Minibinder design against a Bacteroidota SRPBCC family protein

The target is an SRPBCC family protein from Bacteroidota, possibly a single domain of it.

Target sequence: MIIQKEIIVNKNVADSWKLLGPGFADIYLWASSVNHTEPKGEGFNGATCSERGCETAMGAIKEKILQYSETEHLVKFDIYQGLPAMVKKAIHTWQVTSVGNDKSKFVLNADIQFGGFMGMMMQPMMKIMMSKMFKTMTEDFKYYVEYGKPSESKLKAIKK

Starting binder, 63 residues: KKKKEEAEKLIKELSEALREMKKWADYFSEQDDDDEDVVKIIKIFAKFLIFMLKILKELEKKK

Predicted structure:
């Protein structure tokens, strides 16, 4: 199952990349669904870490970077621990691209594989719920890049 | 015996699915009213899963 969300950011690609790649361990500062993040492991290709442990609204997860490219402004990572039993695999590809001198596009792609009878039964509902959360995540990214501070959604998540 | 073991497995899987649905319901309930429709859909689906769980438990007892 593929979920893809896109959003236009009113900052150039370099500014957006700073949050996505170099700021990989700073996701808890801007993402409404992520409460805490700890980086782990030696980075490669310019990354500062190879893994990211996140405490999220859905539980604690561990993520491993599969691909990191400063030239393509792309990070690909695998959620290898903390997935619900019905989810067998979750691979994210996040990328920013230039759409002009002072604009960029953030693309969040999630490849989520369900398994078993219950996984197939739950998949339509999980798609609705995950799509909503990922849409909010792209909006949180845009806001933080453009204004340098947490979105209203993030501020509400912190206060609760 | 086989039917009982299959029912116990499905009961376990339904219980895990309900726990997952609760995490999502709590998450969206703490958001603004923007997500109120999603919370309603989650609650309806959870009631359906609870109904299925109840039926499976009754079938398990009838043997």

The site centers on a helical stretch of target methionines: Met118, Met121, Met122, Met125, Met126, Met129, Met130 and Met133. Target loops add Met58, Pro84 and Met86, while Lys132 and Lys160 supply charge. The binder meets this surface with two helices. Nothing here comes from an experiment: all structures and binding outcomes are computed predictions.

1. E16Q/Y27M/F45L alters both helices. In the first, binder Glu16 grazes target Ala85, and Tyr27 rests on target Ser33, Ala57, Met58 and Met133. In the second, Phe45 covers target Met122 and Met125. The variant ranks far lower than the start. It has no reliable bound structure; losing the aromatic rings is a plausible cause.

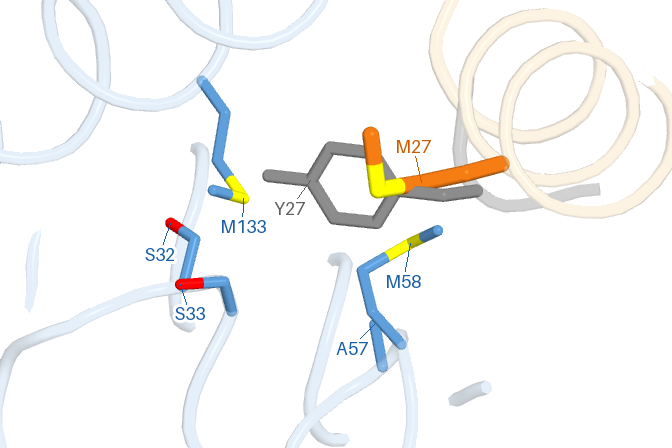
Y27M, with the old side chain in gray, the new in orange, and target residues including Ser33, Met58 and Met133 in blue. Dashes in these pictures mark polar contacts in a single prediction; the text counts only contacts that most of the models share.

2. L10M replaces a first-helix leucine that only skims target Phe117 and Met118. Predicted binding is about the same, so Leu10 stays. The methionine does settle against target Phe117, but this contact appears to add little.

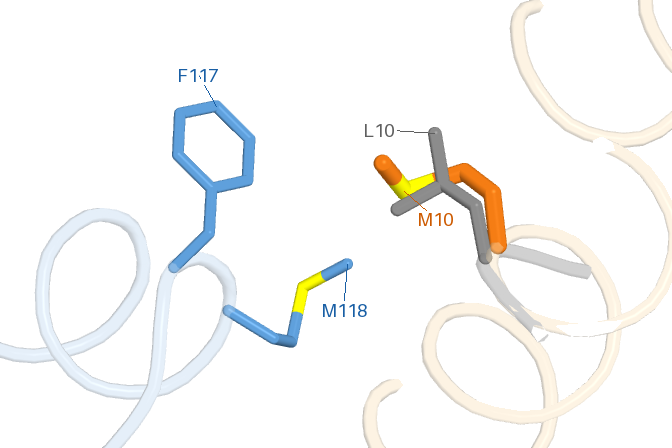
L10M beside target Phe117 and Met118.

3. Q31I changes the end of the first helix, where glutamine lightly brushes target Ser153 and Lys160. This design is predicted to bind better and becomes the best design so far. Binder Ile31 meets target Ala157, while binder Tyr27 and Leu49 pick up target Ser32 and Met122, respectively. A nonpolar side chain probably suits the alanine's methyl group better than an amide does.

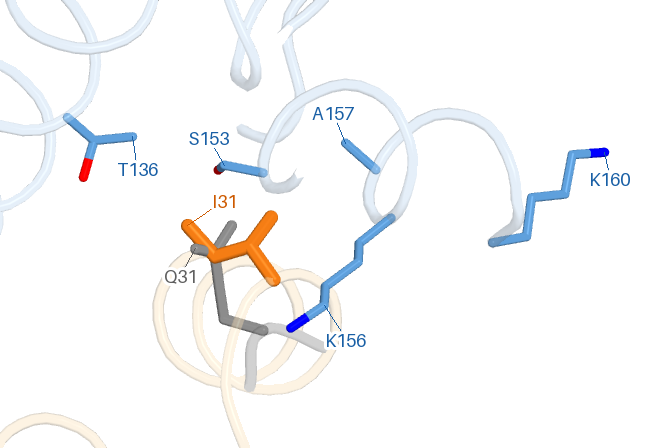
Q31I with target Ser153, Ala157 and Lys160.

4. W24T replaces the first-helix tryptophan nestled among target Met58, Met126, Met129, Met130 and Met133. Predicted binding is far worse, and the binder cannot be placed with confidence. Threonine is presumably too small and polar to fill the space among these methionines.

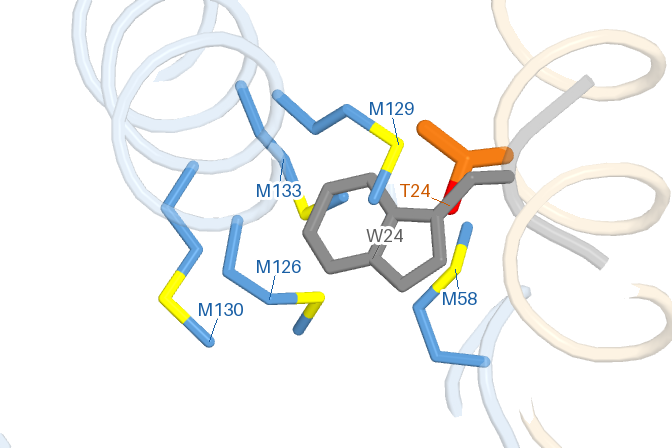
W24T amid target Met58, Met126, Met129, Met130 and Met133.

5. E20Y/D32E/F45D involves first-helix Glu20, against target Pro84, Met86 and Met126; loop residue Asp32, salt-bridged to target Lys132; and Phe45, on target Met122 and Met125. The combination ranks far lower. Binder Tyr20 keeps the same neighbors, and Glu32 retains the bridge and hydrogen-bonds to target Thr136, but Asp45 hardly reaches target Met125. A carboxylate in such oily surroundings likely outweighs any gain.

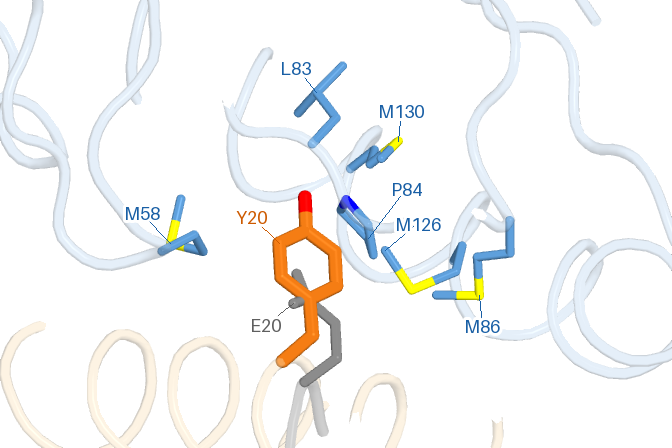
E20Y near target Pro84, Met86 and Met126.

6. E20Y/A46I again replaces the glutamate lying on target Pro84, Met86 and Met126, along with a second-helix alanine that has no lasting target contact. The pair ranks higher, and both changes carry forward. Binder Tyr20 adds target Met58 and Glu16 meets target Pro84, although Lys23 loses its hydrogen bond to the target Met58 backbone. Binder Ile46 stays off the interface. An aromatic ring plausibly suits the nonpolar patch better than a charge, but neither change is tested alone.

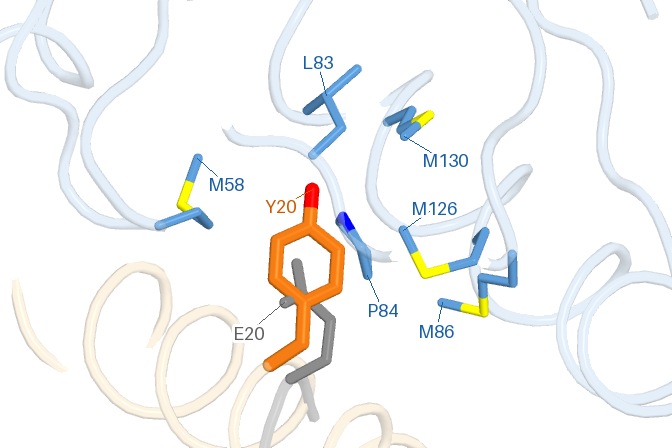
E20Y with target Met58, Pro84, Met86 and Met126.

7. K23P puts proline in the first helix, where lysine leans on target Met58. The design is predicted to bind worse. Binder Pro23 only grazes target Ala57 and Met58, and Tyr20 loses target Met58 and Met86. Proline lacks a backbone hydrogen-bond donor and may distort the helix.

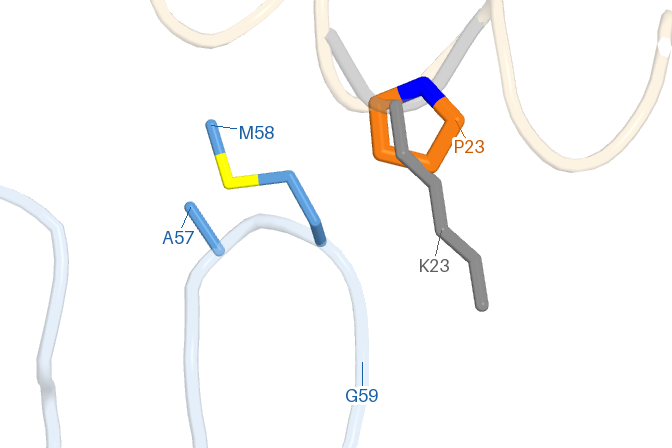
K23P beside target Ala57, Met58 and Gly59.

8. L14S/M21L/F45D changes first-helix Leu14, on target Met118; Met21, on target Met122, Met125 and Met129; and second-helix Phe45, on target Met122 and Met125. It ranks far lower than the best design so far. Binder Leu21 keeps its partners, but Ser14 scarcely reaches target Met118 and Asp45 holds only target Met125. The two polar replacements are the likelier culprits.

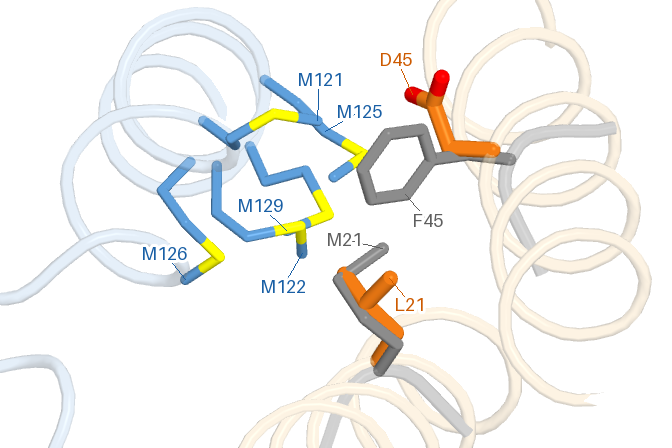
M21L and F45D with target Met122, Met125 and Met129.

9. M21L/A25L/F45D alters the same binder Met21 and Phe45 over target Met122 and Met125, plus first-helix Ala25, which has no steady partner. Predicted binding is worse. Binder Leu25 makes no stable contact, Leu21 loses target Met125, and Asp45 and Ala17 lose target Met122. The drop is milder than in trial 8, suggesting that keeping Leu14 helps, though A25L could contribute.

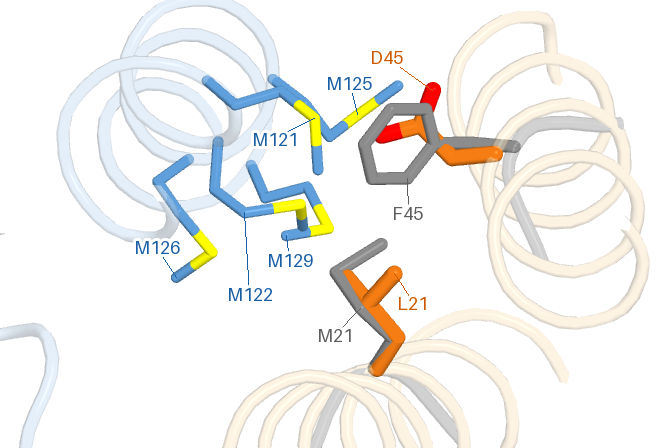
M21L and F45D facing target Met121, Met122, Met125, Met126 and Met129.

10. Y20W/Y27Q/I42Y replaces binder Tyr20, on target Met58, Pro84, Met86 and Met126; Tyr27, spanning target Ser32, Ser33, Ala57, Met58 and Met133; and second-helix Ile42, on target Met125 and Met129. The result ranks far lower. Binder Trp20 newly reaches target Val87, Phe114 and Met130, and Tyr42 adds target Met126. However, Gln27 keeps only target Met58, and binder Met21 loses target Met125 and Met129. The missing ring at 27, crowding by the larger residues, or both may be responsible.

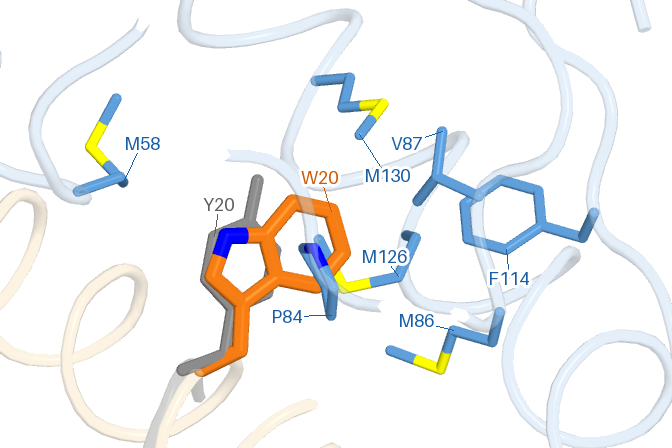
Y20W with target Met86, Val87, Phe114 and Met130.

11. A17G/F28M/F45I changes first-helix Ala17, against target Met118 and Met122; Phe28, against target Met129 and Lys132; and Phe45, over target Met122 and Met125. Binding is predicted to be far worse. Binder Met28 adds target Met133, but Gly17 makes only glancing contact and Ile45 loses target Met122. Glycine may loosen the helix, and isoleucine may lack the ring's reach.

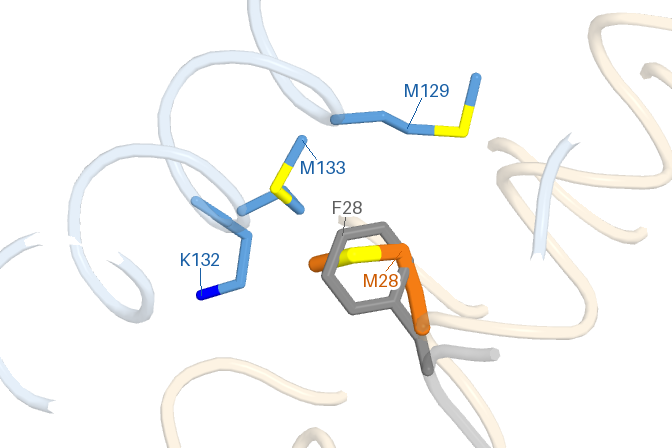
F28M beside target Met129, Lys132 and Met133.

12. A17G/F45D/L49G replaces binder Ala17, Phe45 and second-helix Leu49, which all touch target Met122. This variant ranks far lower. Gly17 merely skims that methionine, and Asp45 and Gly49 leave it. Binder Leu18 moves onto it, apparently without compensating, and a glycine in each helix may also weaken the fold.

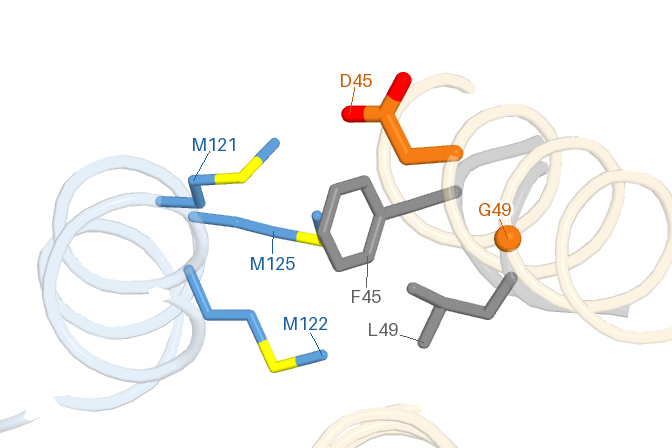
F45D and L49G with target Met121, Met122 and Met125.

13. E30T/F45D changes Glu30, late in the first helix against target Lys160, and Phe45, on target Met122 and Met125. The design is predicted to bind worse. Binder Thr30 hydrogen-bonds to target Lys160, but Asp45 and Ala17 lose target Met122. The new bond probably cannot repay the lost nonpolar packing.

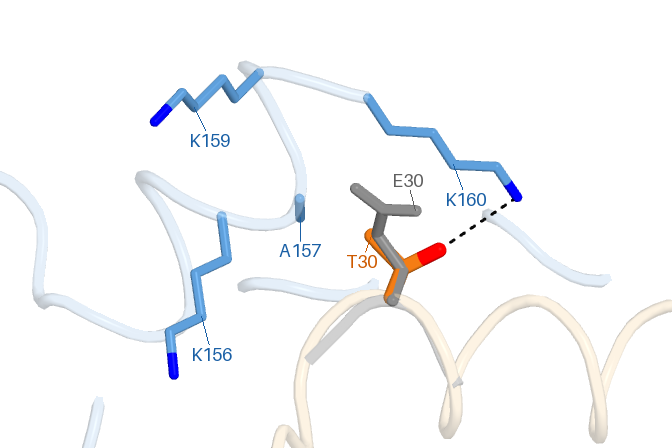
E30T near target Lys156, Ala157 and Lys160.

14. E16D/E30T/D32E alters binder Glu16, on target Pro84; Glu30, on target Lys160; and Asp32, paired with target Lys132. It ranks higher, and all three changes are kept. Binder Asp16 has no steady contact, Thr30 and Glu32 keep the same partners, and Met21 loses target Met125. These contacts do not explain the improvement.

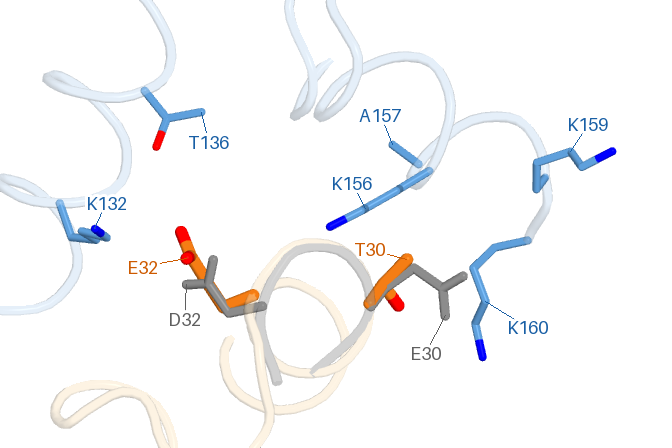
E30T and D32E with target Lys132, Thr136 and Lys160.

15. L14V/Y20T shortens binder Leu14, on target Met118, and Tyr20, on target Met58, Pro84, Met86 and Met126. Predicted binding is worse. Val14 keeps its partner, and binder Glu13 gains hydrogen bonds to the target backbone, but Thr20 loses target Met58 and Met126, and second-helix packing thins. Threonine likely cannot span the patch, though valine may share the cost.

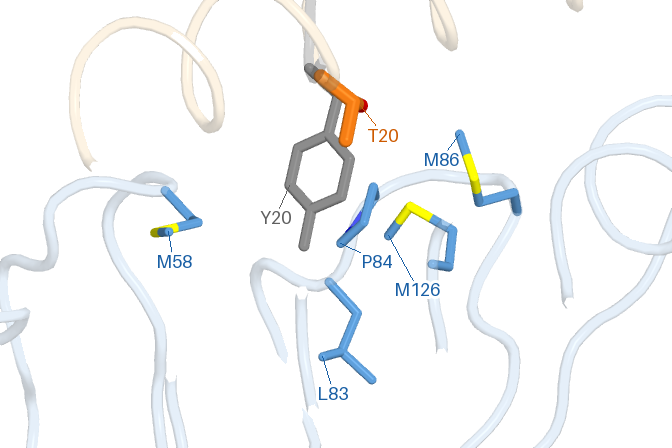
Y20T among target Met58, Pro84, Met86 and Met126.

16. L14K puts lysine where leucine rests on target Met118. The design ranks far lower. Binder Lys14 still touches that methionine, but Ala17, Tyr20 and Met21 lose target Met122, Met58 and Met129, respectively. A charge on this nonpolar spot may shift how the whole first helix sits.

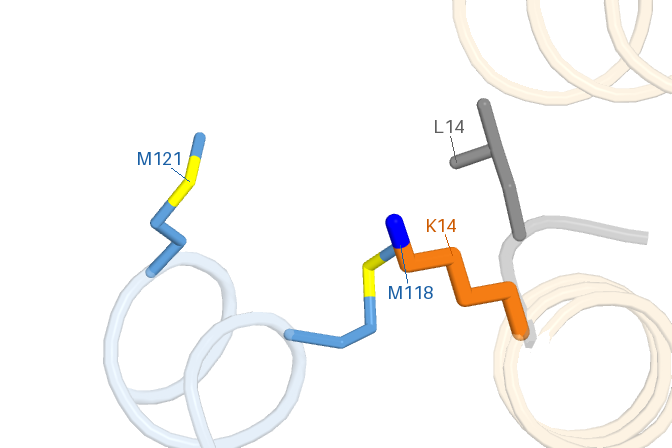
L14K beside target Met118 and Met121.

The best design overall comes from trial 14 and carries E16D/E20Y/E30T/Q31I/D32E/A46I. It is predicted to bind far better than the start, with a confidently modelled interface.

Final sequence: KKKKEEAEKLIKELSDALRYMKKWADYFSTIEDDDEDVVKIIKIFIKFLIFMLKILKELEKKK

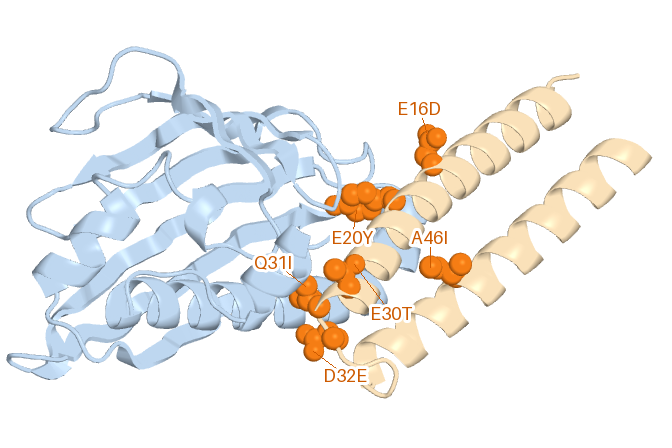
The final complex, with the target pale blue, the binder pale orange, and side chains that differ from the start as orange spheres.

The predictions favor a continuous nonpolar face over the target's methionines. Single changes give the firmest evidence, supporting the binder's large aromatic Trp24, hydrophobic Leu14 on target Met118, and Ile31 on target Ala157. Combined changes suggest tyrosines at binder positions 20 and 27 against the target loops, and Phe45 over target Met122 and Met125; every variant lacking that phenylalanine ranks lower. Binder Ala17, Met21, Phe28, Ile41, Ile42, Leu49 and Met52 complete the face, while an acidic residue at 32 pairs with target Lys132. The predictions disfavor charged or small polar residues on the methionine surface, proline at 23, and probably glycine within the helices. Extra contacts alone do not ensure better predicted binding, especially when existing packing is lost.